The target is a MarR family DNA-binding transcriptional regulator.

Target sequence: MSNAAAFAATLQVRDTCLCLHAQRAARALARRFDEAFRPLGITSGQYSLLHSLNRPAPPTLGQVAEVLAMDRSTVTANLKPLERRGLAAVAVDPDDRRGRRAALTDAGRNLLARATPIWVEEHARVEQELKADPERLRDDLRRLGRSAAPTPG

Starting binder: MDIKKLTYEQALEAAKAIVEKAKGNKEASEQLGSILKSLENEPIIDPKEKDKWARFYVSVMKNTAKRLLGQ

All structures and binding outcomes here are predicted, not measured, with outcomes drawn from a model's interface score.

Problem: What happens if the binder takes Q to R at position 31, E to N at 42 and S to E at 59?

Solution: Predicted binding is reduced. Binder Q31, in helix 2, hydrogen-bonds to the backbone of target R84, and loop residue E42 forms a salt bridge with target R109. Neutral asparagine cannot keep that bridge, but the candidate's placement is too uncertain to reveal a cause.

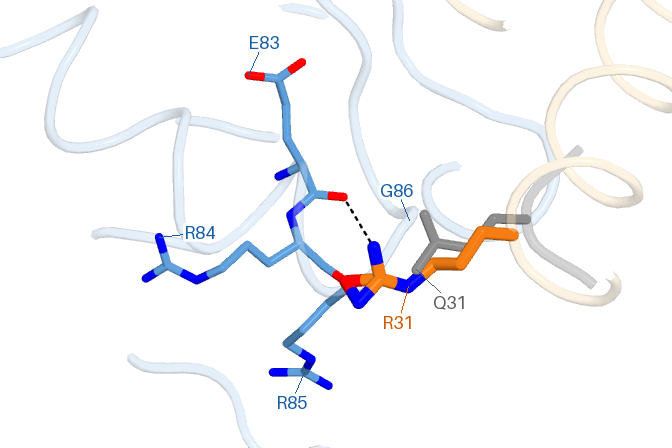
Q (gray) to R (orange) at position 31, with target E83 to G86 in blue. Here and below, any dashes link polar atoms that lie close in one sampled model; only those that persist from model to model count as bonds in the text.

Problem: Suppose Q to R at position 31 and E to N at 42 come with N to Q at 41 instead?

Solution: This candidate also scores below the start. Binder N41 has no lasting target contact to lose, and without a reliable modelled complex the drop stays unexplained.

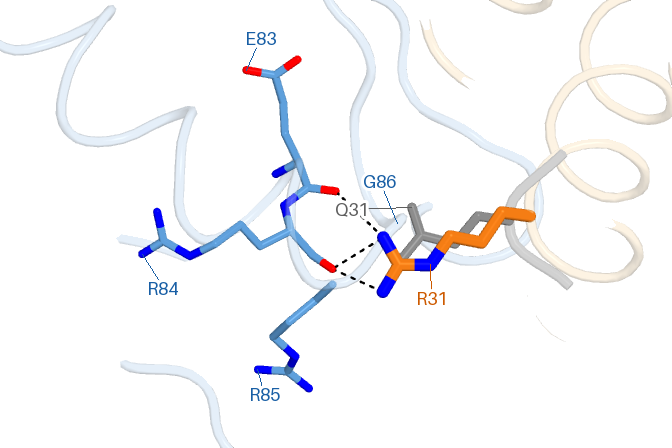
Q to R at position 31, beside target E83 to G86.

Problem: How about E to N at position 27, S to N at 38 and R to G at 67?

Solution: We expect a weaker binder, and its placement is unresolved. Binder S38 hydrogen-bonds to target D106 and R109, while R67, in helix 3, bonds to the backbone of target E83. Glycine removes that side chain and may also loosen the helix.

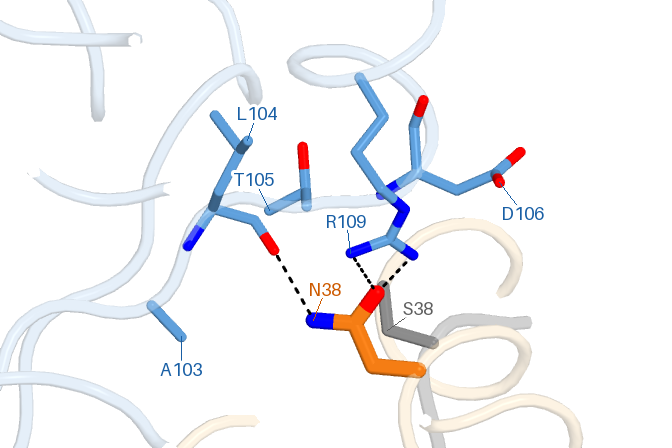
S to N at position 38, with target L104, D106 and R109.

Problem: What follows from S to R at position 34, K to Y at 37 and Y to L at 57?

Solution: Binding is less likely, by the model. Binder S34 hydrogen-bonds to the target backbone at D106 and A107, K37 rests against target D106, and Y57 against target A103. Arginine may crowd serine's niche, though no dependable structure confirms it.

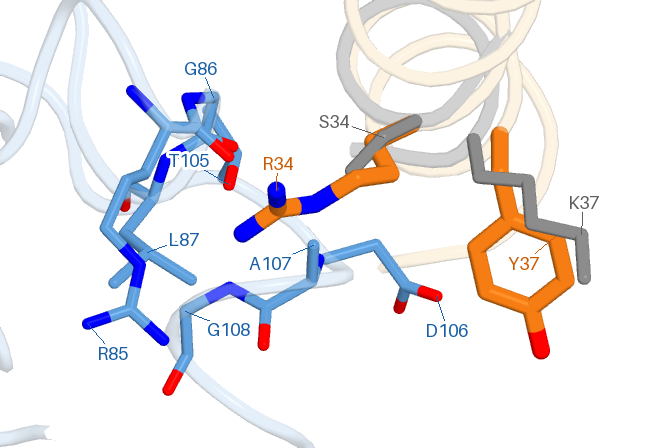
S to R at position 34 and K to Y at 37, overlaid on the earlier pose near target D106 and A107.

Problem: And Q to S at position 31, S to T at 38 and F to I at 56?

Solution: The candidate is inferior by the score and has no clear placement. The ring of binder F56 lies against target P58, A91, P94 and R101, a surface that isoleucine probably covers less well.

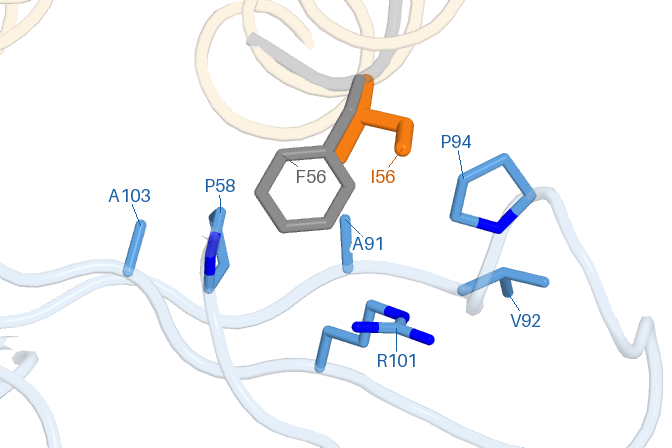
F to I at position 56, overlaid on the earlier pose among target P58, A91, P94 and R101.

Problem: Where do Q to D at position 31, K to R at 52 and N to G at 63 lead?

Solution: Predicted binding is reduced, and the geometry is uncertain. Arginine could preserve binder K52's salt bridge with target D95, but glycine has no side chain to replace N63's hydrogen bond to the backbone of target V90.

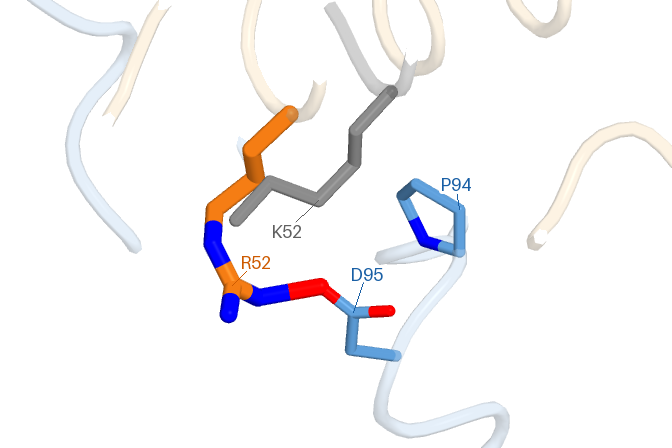
K to R at position 52, with target P94 and D95.

Problem: What of I to M at position 44, N to Y at 63 and R to Y at 67?

Solution: It scores below the start, which remains the running best. Binder N63 and R67 both bond to target backbone, and bulky tyrosines may not reproduce that geometry. Their own contacts cannot be read reliably.

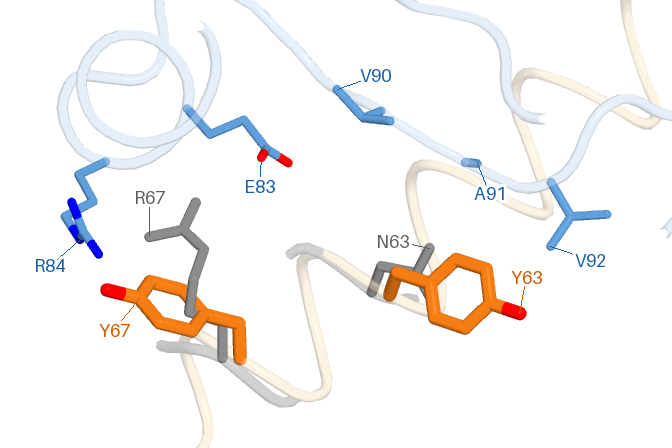
N to Y at position 63 and R to Y at 67, near target E83 and V90.

Problem: What if Q to R at position 31 and E to N at 42 accompany V to A at 60?

Solution: Predicted binding is greatly improved, and all three mutations enter the running best. Binder R31 hydrogen-bonds to the target backbone at E83 and R84 and lies against R85 and G86. Arginine plausibly suits the exposed carbonyls at this helix end. Binder N42 trades the salt bridge for a bond to the backbone of target P56.

Binder A60 only grazes target A89 and A91, where valine packed, and binder I35 now reaches A89. Since the other two mutations also appear in lower-scoring candidates, alanine may be letting the helices settle closer, but it is never tested alone.

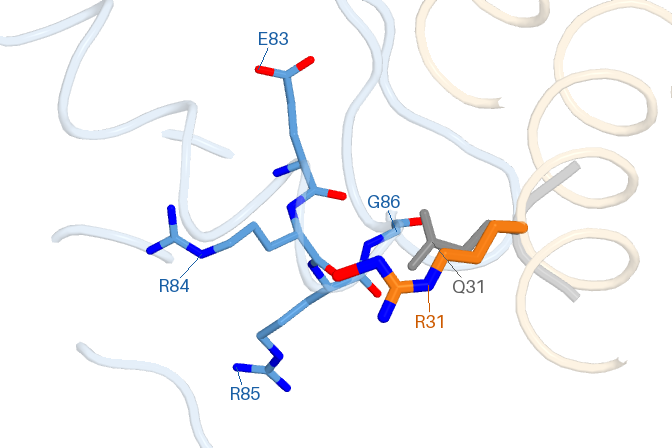
Q to R at position 31, alongside target E83 to G86.

Problem: From here, what do R to D at position 31, F to Y at 56 and N to Q at 63 do?

Solution: Predicted binding is about unchanged, so the running best stands. Binder D31 and Q63 lose their predecessors' hydrogen bonds. Y56 keeps the aromatic packing and bonds to the backbone of target R101, while binder R67 bonds to that of target E83. Gains may offset losses.

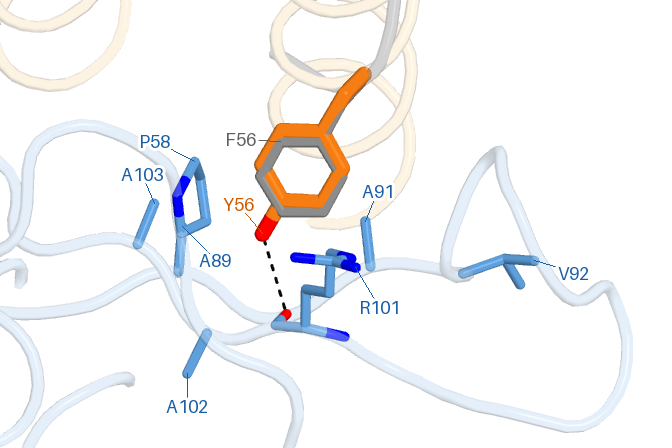
F to Y at position 56, among target P58, A91, R101 and A103.

Problem: How do S to H at position 34, S to I at 59 and N to Q at 63 fare?

Solution: The candidate is expected to be a weaker binder. Its I59 touches target V92, and Q63 retains the bond to target V90. However, H34 merely leans on target G86 and A107, giving up serine's backbone hydrogen bonds, a likely cost.

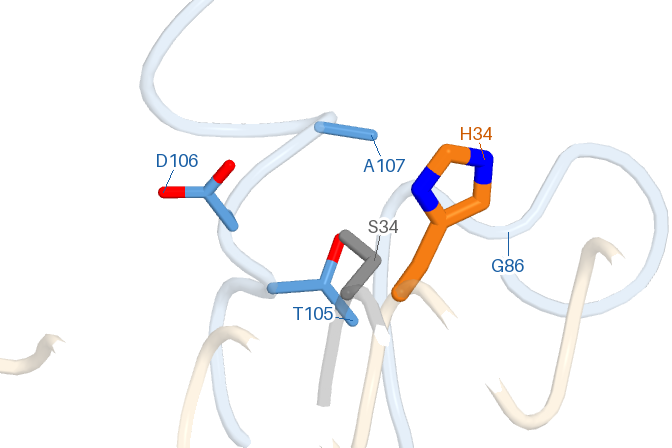
S to H at position 34, with target G86, D106 and A107.

Problem: What comes of S to N at position 38, A to L at 60 and R to K at 67?

Solution: This scores far below the running best. Binder N38 keeps serine's hydrogen bonds, and K67 keeps a salt bridge with target E83. L60 presses on the target strand from A89 to A91, while binder N42, F56 and Y57 lose contacts with target P56, A103 and P58, respectively. Leucine may be propping the interface apart.

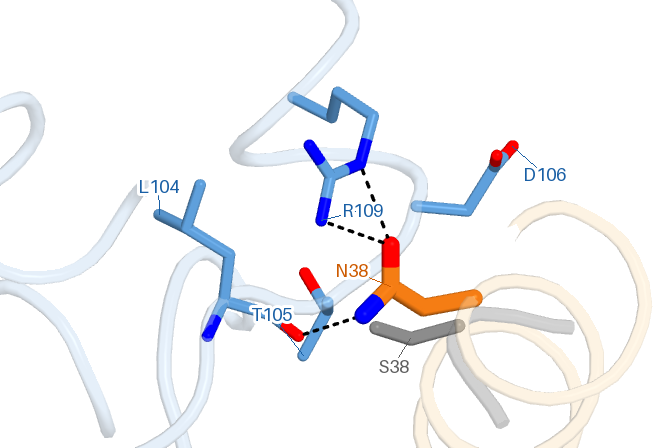
S to N at position 38, beside target L104, T105, D106 and R109.

Problem: And L to F at position 39, I to T at 45 and S to E at 59?

Solution: This candidate is superior by the score and becomes the running best. Binder E59 packs against target A91, which serine only brushed, while F39 and T45 make no consistent target contact. Binder P43 and I44 now meet target P56 and A57, suggesting a better-seated loop, though no single mutation can claim the gain.

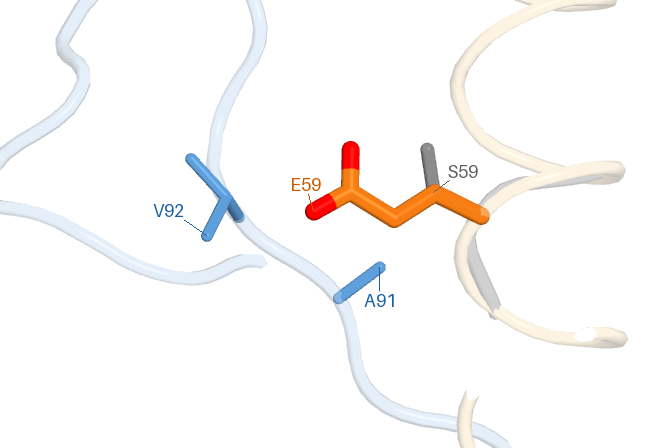
S to E at position 59, with target A91 and V92.

Problem: What happens with R to V at position 31, K to L at 37 and F to K at 56?

Solution: Binding is far less likely, by the model, and no trustworthy placement emerges. Valine cannot supply binder R31's hydrogen bonds, and lysine would replace F56's ring with a positive charge near target R101. Either could hurt.

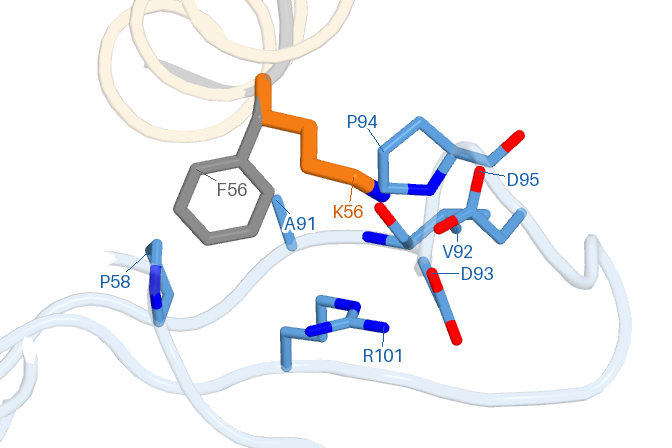
F to K at position 56, overlaid on the earlier pose near target P58, A91 and R101.

Problem: How about K to Y at position 4, W to I at 53 and Y to M at 57?

Solution: Predicted binding is sharply reduced, leaving the arrangement uncertain. Removing binder K4 might ease repulsion from target R97. But W53 spans target A57, P58, P94 and R101, and Y57 covers target A103, so losing these rings probably costs more.

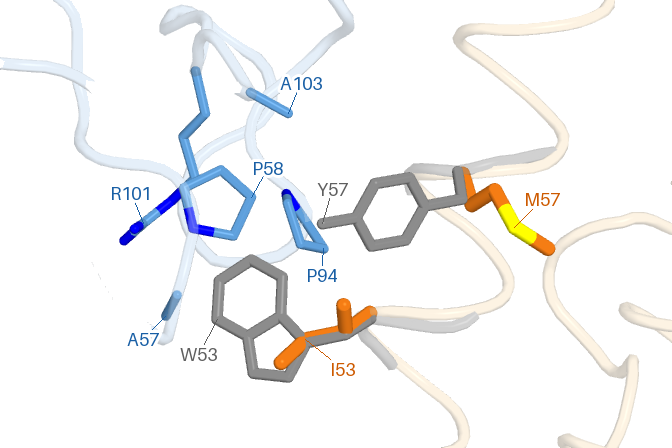
W to I at position 53 and Y to M at 57, overlaid on the earlier pose by target P58, P94 and A103.

Problem: What do F to L at position 56, N to T at 63 and R to M at 67 bring?

Solution: A much weaker binder is expected, with no settled placement. Binder R67 now only skims the target, so suspicion falls on the others: leucine lacks F56's flat face, and threonine may not reach target V90.

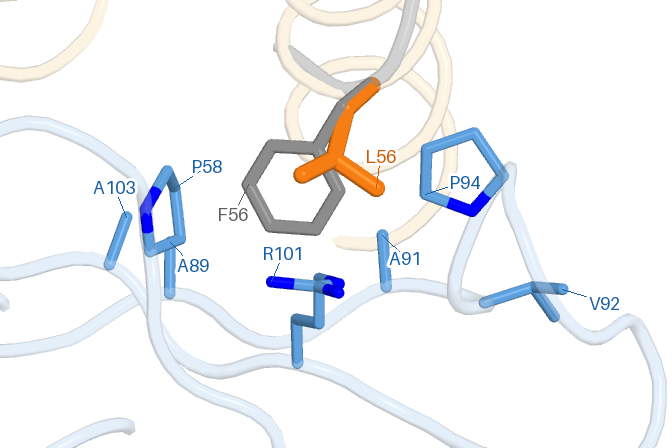
F to L at position 56, overlaid on the earlier pose among target P58, A91, R101 and A103.

Problem: Where do K to N at position 37, S to I at 38 and P to W at 43 leave us?

Solution: The candidate is far inferior by the score. Binder N37 still touches target D106, and W43 lies against target R55 and P56. Yet I38 loses serine's bonds to the target backbone at L104 and D106, and binder N42 loses its bond to target P56. Added packing apparently fails to compensate.

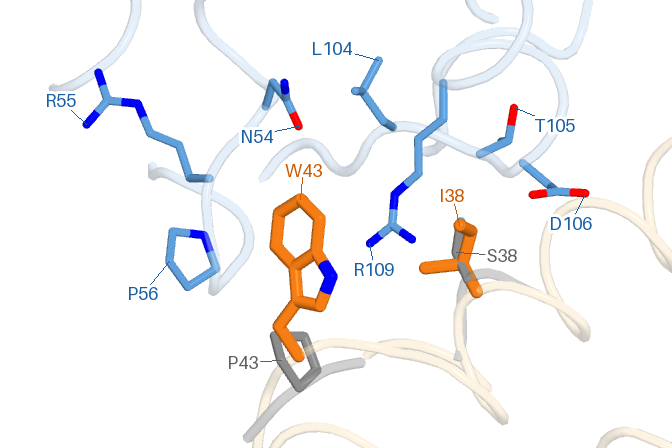
S to I at position 38 and P to W at 43, with target R55, P56, T105 and D106.

The best design overall scores far above the start. It carries Q to R at position 31, L to F at 39, E to N at 42, I to T at 45, S to E at 59 and V to A at 60.

Final binder: MDIKKLTYEQALEAAKAIVEKAKGNKEASERLGSILKSFENNPITDPKEKDKWARFYVEAMKNTAKRLLGQ

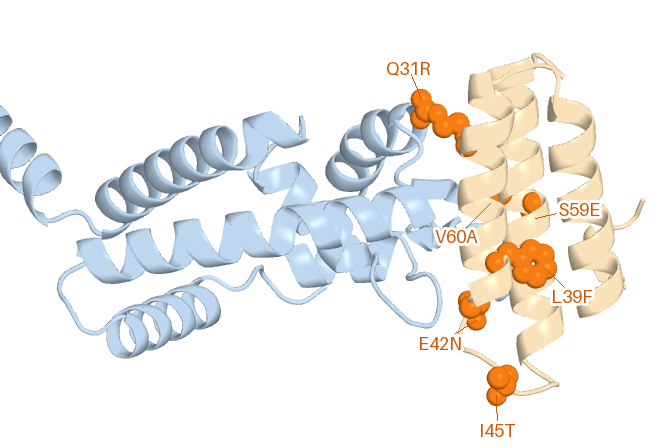
The final complex, with the target pale blue, the binder pale orange and mutated side chains as orange spheres.

Bearing in mind that every mutation comes in a group, the predictions favor aromatic packing surrounded by hydrogen bonds to the target's backbone. On binder helix 3, that means W53, F or perhaps Y at 56, and Y57 over the target patch around P58, R101 and A103, with a small alanine at 60 and an amide at 63. On helix 2, they favor arginine at 31 and small, hydrogen-bonding serines at 34 and 38, followed by N42 in a loop that lies against target P56 and A57. They disfavor candidates that remove the aromatic rings, add bulk at 34 or 60, or trade the hydrogen bonds at 38 for hydrophobic contact.